# Interface mutations in a minibinder against a Yersiniaceae HTH luxR-type domain-containing protein

The target was an HTH luxR-type domain-containing protein from Yersiniaceae.

Target sequence: MSIIYIERSPLCQLGMKALLAQDILCLSHPSIDFLQNGKTHFNLIIMNFPEKIYLFEEYILFLKHIRALNPKIKTLFFIDKISPLVLSLIARAHPDAILDKKEKTDVVFEMCLALLQQEAPVANGHTWSTKKPPMITPGEVIVLCEIARNESINSIAQRLHLHPKTIYSHLNNASKKFGICNRVELLKMIAML

Starting binder sequence: MVSKKKVEEFKKQMKKDGEETGSDNEGHRMILELVKKKGSEEAFKELKKEYDEPMEKIKKAKQ

In silico complex, binder last:
Amino acid sequence: MSIIYIERSPLCQLGMKALLAQDILCLSHPSIDFLQNGKTHFNLIIMNFPEKIYLFEEYILFLKHIRALNPKIKTLFFIDKISPLVLSLIARAHPDAILDKKEKTDVVFEMCLALLQQEAPVANGHTWSTKKPPMITPGEVIVLCEIARNESINSIAQRLHLHPKTIYSHLNNASKKFGICNRVELLKMIAML
Amino acid sequence: MVSKKKVEEFKKQMKKDGEETGSDNEGHRMILELVKKKGSEEAFKELKKEYDEPMEKIKKAKQ
């Protein structure tokens, strides 16, 4: 029984290996190169959220690929930077569970065990809020990610062949969804500060 | 259970390492929690050994 753990922190990788005492493949970023080494049987993917929001599309593409090979695979996000934006982005990946890294290791262990046994342990809505995260549109995701890359509005508009007004409209809609009323707060949210 | 003295010594080492390297606090906390649960000196020594290797690489990379 195999677990994939996508995590940049060497200490979190060590902690998870020690906690689960199972065969865990640790990767610093999503990559399918390990399939060429003949390791094709895995039942659980555990993922941190990447350092930058614009890297998350690679995580979604990785999940699509792995789920095509194993449609029954379970997915867990084990994250340390929880915000409405992060949760809205994670929702696009349709995870089976989301856990805060601050959780006690017993809770983490029991969740992983339940997912490996293909039980439905996440029916209780195990997020940090009783509220659903805002539904974020593809246009909003693209624009927020370009802003996270330090692109100017005019540069984004030119590259996407859109009017600057359209870019501002996406930003305003996203700001409204997250209760952001000024650009400083928006930039902090995008930087996950 | 691992002795309180050994846990406190490792906790001090981890604090110093974190200040020197900027290591993430959640990995630090997870390892400490597991050290408390292992219950044998042999298991504690194994976990500490596994911690020291990646920490040495992190420190070396910051030079």

Binding was never measured, and all structures and outcomes described here are computational predictions.

## Binder helices and the target surface from P10 to A18

The first design combined H28Q in binder helix 2 with E50I in helix 3, and the prediction was a large improvement in binding. Binder residue 28 grazed target L11 both before and after. E50 had packed against target L14, whereas I50 made light contact with target L14, K17 and A18. Elsewhere, binder S23 gained packing and a hydrogen bond to the backbone at target L11, and binder I31 shifted from target L14 to G15. Binder L34 and L47 lost contact with target G15 and L14, respectively.

Removing a charge beside a leucine plausibly helped, although the mutations were not tested separately. Both were carried forward into the parent sequence, the best design at any given stage.

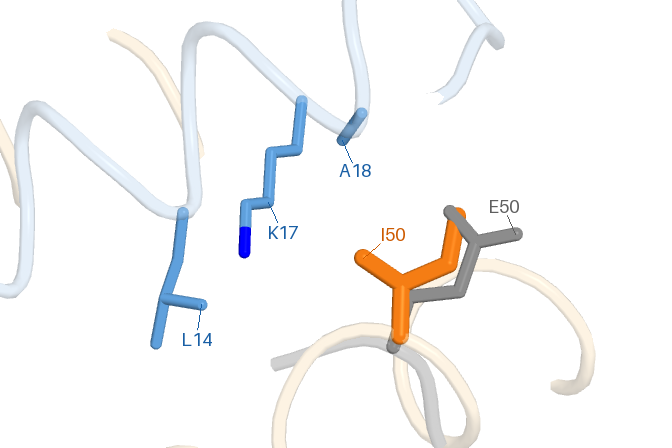
E50I beside target L14, K17 and A18, with the old binder laid onto the new pose, the old side chain gray, the new one orange and target residues blue. Only one of the repeated predictions is pictured each time, with dashes for its possible hydrogen bonds; the text goes by what most predictions agree on, which may be fewer bonds.

K15R, in binder helix 1, brought no predicted change from the parent sequence. Neither lysine nor arginine kept a stable contact with the target, so this exchange of positive side chains probably had little to act on. It was not retained.

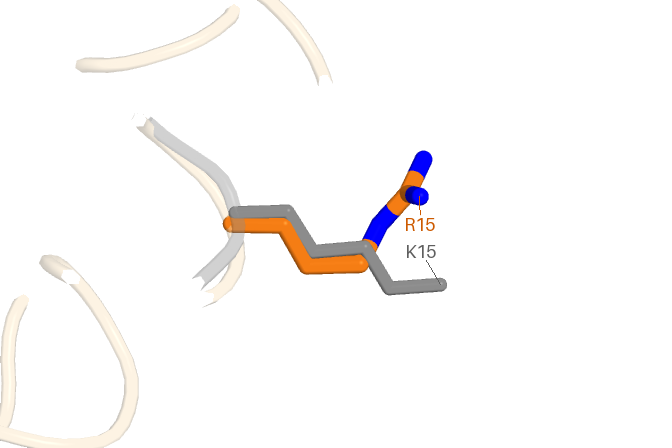
K15R on the binder, with no target residue near enough to be drawn.

Modelling placed the design with L34A in helix 2 and P54T in helix 3 above the parent sequence. Binder L34 had rested against target A18, L19 and T105, of which alanine kept only A18, while residue 54 moved from target L14 to P10. Binder I31, L47 and I50 all gained packing against target L14. Binder S23 lost its interactions with target L11, but binder D24 no longer lay near the like charge of target E7.

A smaller residue 34 may have let the helices settle closer, and removing proline may have made helix 3 more regular. The contributions could not be separated, and both mutations were kept.

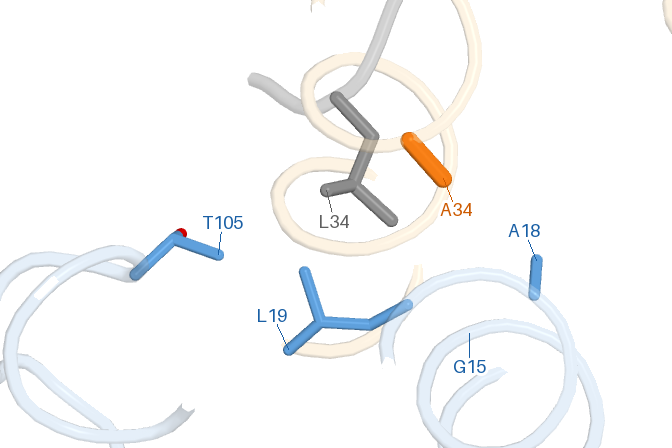
L34A with target G15, A18, L19 and T105.

## The binder loop and helix 2 near target S9 and L11

Compared with the parent sequence, the binder carrying D24N in the loop and Q28R in helix 2 showed no change in predicted affinity. D24 had hydrogen-bonded to target S9, whereas N24 only brushed target C12 and D80. R28 lay more fully against target L11 than glutamine had. The added packing may have offset the lost bond, or neither may have mattered much. The pair was set aside.

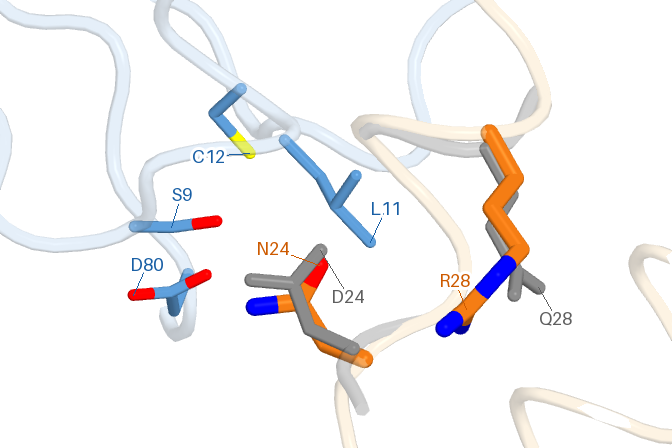
D24N and Q28R with target S9, L11, C12 and D80.

With Q28H in helix 2 and K62L in helix 3, computed binding was essentially unaffected. The restored histidine packed against target L11 and binder E26 gained contact with target K102, while residue 62 had no lasting partner in either form. Tolerance of this reversion suggested that the first gain had owed more to E50I than to H28Q. Neither Q28H nor K62L was adopted.

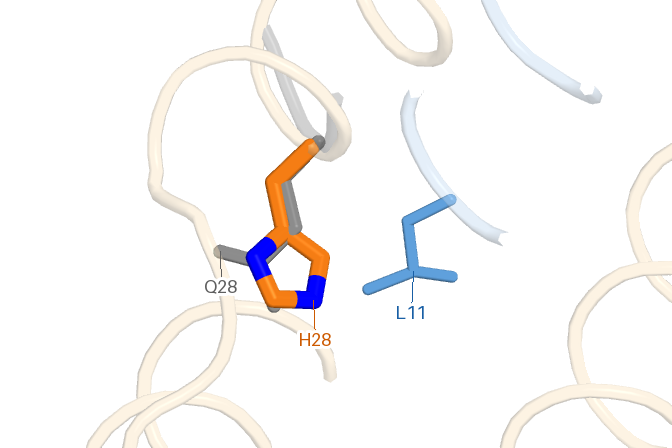
Q28H beside target L11.

G27Q and Q28D, adjacent in helix 2, were predicted to leave the binder holding the target far less tightly. G27 had lightly touched target L11, C12 and G15, and Q28 had skimmed target L11. The mutant could not be placed reliably, so its contacts were unknown. Glycine probably allowed a close approach that glutamine obstructed, although aspartate beside a leucine could also have contributed. Both mutations were discarded.

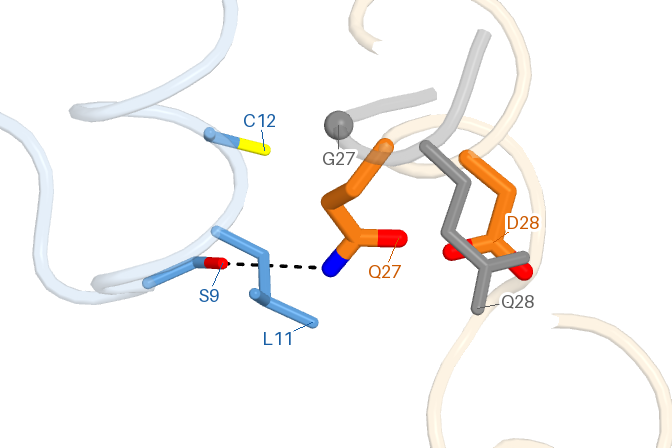
G27Q and Q28D with target S9, L11 and C12.

## Helices 2 and 3 against the nonpolar face of the target

For T54D in helix 3, the prediction was a severe impairment. Threonine had packed against target P10, which aspartate scarcely reached. Contacts also disappeared between binder L47 and target A18, and between binder M55 and target L11. A carboxylate is costly to remove from water and probably suited this nonpolar patch poorly. T54 was retained.

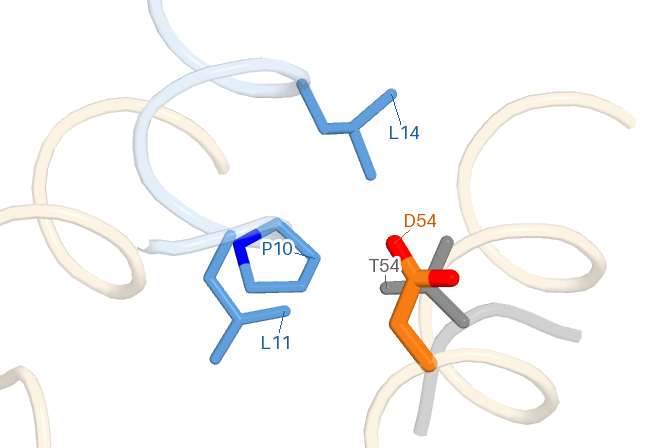
T54D with target P10, L11 and L14.

The design pairing I31Y in helix 2 with I50M in helix 3 was a large computed regression from the parent sequence. Both isoleucines had lain against target L14, with I31 also meeting target L11, and no dependable pose emerged after their replacement. Tyrosine may have been too bulky for this space, but an effect of the flexible methionine could not be excluded. Neither mutation was kept.

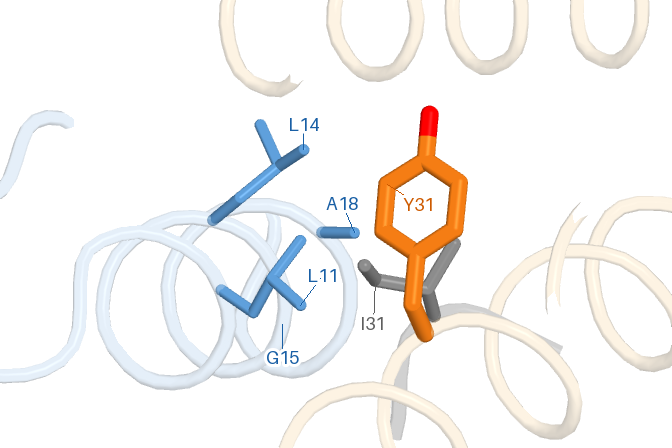
I31Y with target L11, L14, G15 and A18.

The prediction for A34R in helix 2 fell below that for the parent sequence. Arginine preserved the contact with target A18, but binder L47 lost its own contact there. Together with the earlier replacement of leucine, this suggested that a small residue 34 left room for its neighbours to pack. Alanine stayed.

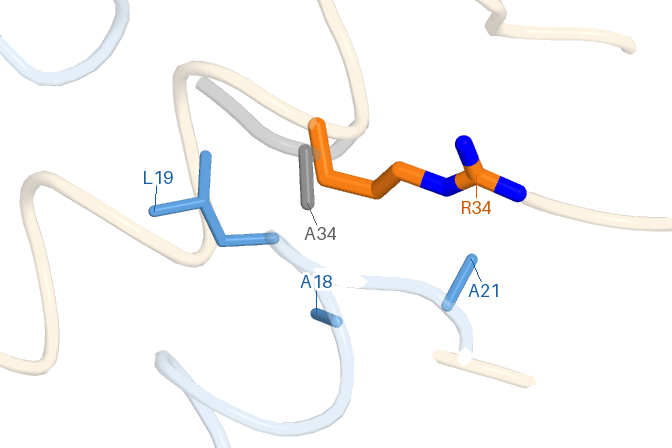
A34R with target A18, L19 and A21.

Relative to the parent sequence, the binder combining A34R with L47Y in helix 3 showed a large loss of predicted affinity. R34 packed against target A18 and hydrogen-bonded to its backbone. However, Y47 kept only target A18 where leucine had also reached L14, and binder M30 lost target C12. Since the loss exceeded that from A34R alone, the larger, more polar tyrosine appeared to add a penalty in this background. The design was dropped.

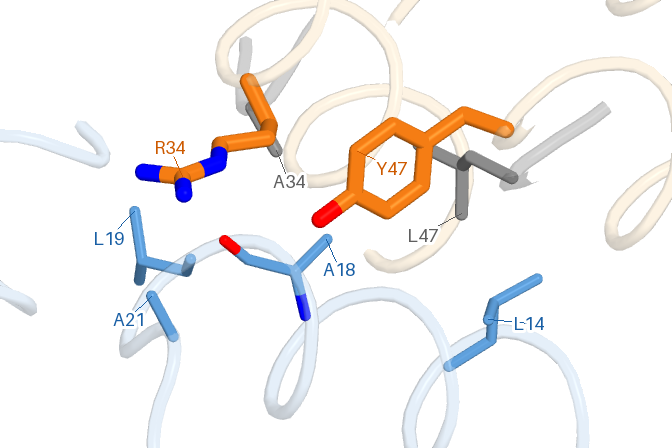
A34R and L47Y with target L14, A18, L19 and A21.

Y51L in helix 3 left the modelled complex much less tightly bound. Tyrosine had covered target L11, whereas leucine met target L14 instead. A new salt bridge between binder K37 and target D106 did not compensate. Nonpolar character alone therefore seemed insufficient here, and the reach or flat surface of the ring probably mattered. Y51 was preserved.

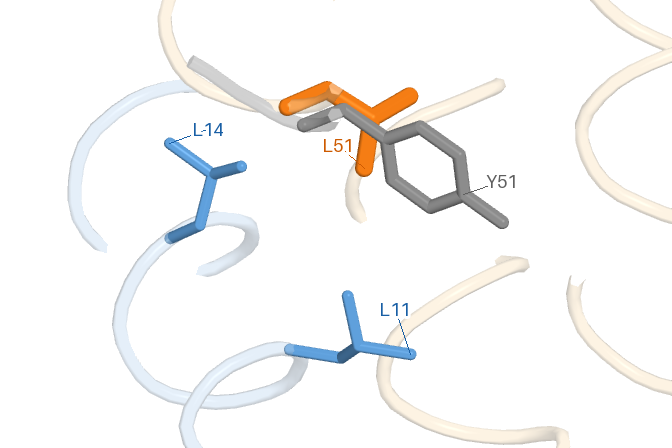
Y51L with target L11 and L14.

G27F and E33L, both in helix 2, amounted to a severe predicted impairment. In the parent sequence, G27 had sat at the edge of contact with target L11, C12 and G15, and E33 had leaned on target T105. The mutant had no trustworthy placement. This again suggested a lack of room at position 27, although neither replacement of the glycine was tested alone. Both mutations were rejected.

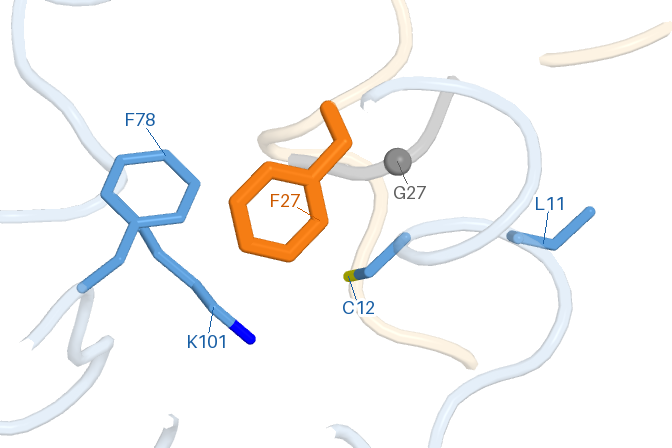
G27F with target L11, C12, F78 and K101.

I50L in helix 3 was a computed improvement on the parent sequence. Both isomers packed against target L14, so the contacts did not explain the gain. Leucine generally favors helices more than the β-branched isoleucine does, which may have contributed. The mutation entered the parent sequence.

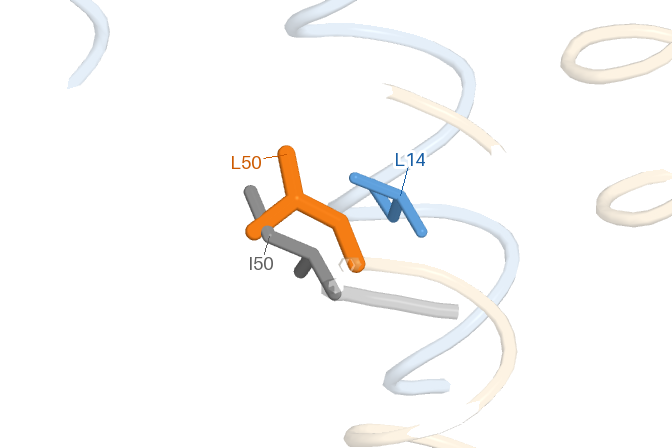
I50L beside target L14.

## Around target S9 and P10, and binder helix 1

Modelling ranked the design with D24A in the loop and T54D in helix 3 below the parent sequence. Alanine gave up the hydrogen bond to target S9. Binder residue 54 kept target P10 but lost L11, which gained a contact from binder N25. The result agreed with the earlier penalty for aspartate at position 54, leaving the effect of D24A unresolved. Neither mutation was carried forward.

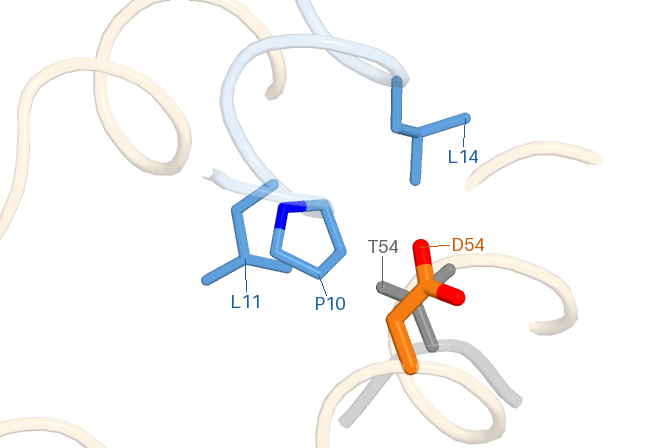
T54D near target P10, L11 and L14.

With G18L in binder helix 1, predicted affinity was about that of the parent sequence. Neither glycine nor leucine engaged the target consistently. Binder R29 gained a hydrogen bond to the backbone of target K102, and binder E33 and K37 reached target L19, without evident benefit. The mutation was not adopted.

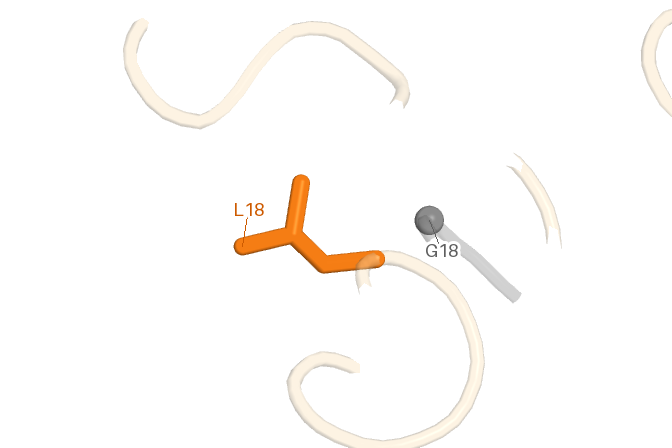
G18L on the binder, with no target residue close enough to be shown.

## The interface as a whole

The best design carried H28Q, L34A, E50L and P54T relative to the start. It was predicted to bind far better than the starting binder, through a confidently modelled interface.

Final binder sequence: MVSKKKVEEFKKQMKKDGEETGSDNEGQRMILEAVKKKGSEEAFKELKKLYDETMEKIKKAKQ

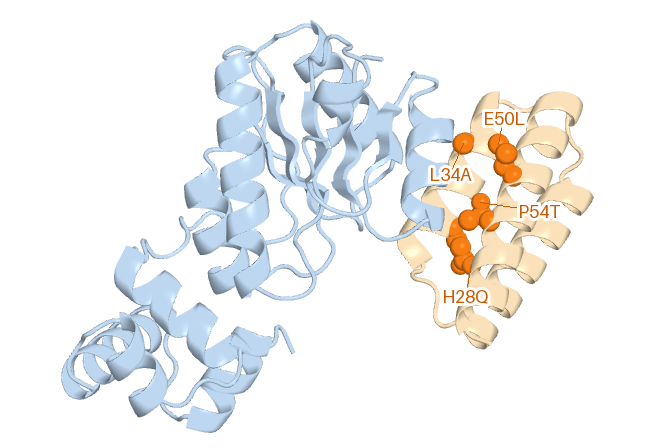
The whole final complex, with the target pale blue, the binder pale orange and side chains that differ from the start as orange spheres.

The predictions favored close nonpolar packing along target P10, L11, L14 and A18. Binder I31 and L50 covered target L14, binder A34 and L47 met target A18, and binder Y51, T54, M55 and I58 surrounded target L11, with T54 also reaching P10. Binder M30 lay against target C12, G15 and F78. Around this core, binder D24 engaged target S9, binder E26 and R29 target K101, binder E33 target T105, and binder K37 target D106, although none of these was tested alone.

Single mutations in the binder favored leucine over isoleucine at position 50, tyrosine over leucine at 51, threonine over aspartate at 54 and alanine over arginine at 34. Paired mutations supported, less directly, keeping G27 and the aliphatic I31 and L47. The predictions argued against added bulk at positions 27, 31, 34 and 47 and against acidic side chains facing the nonpolar patch, while the mutations tried in helix 1 offered no advantage.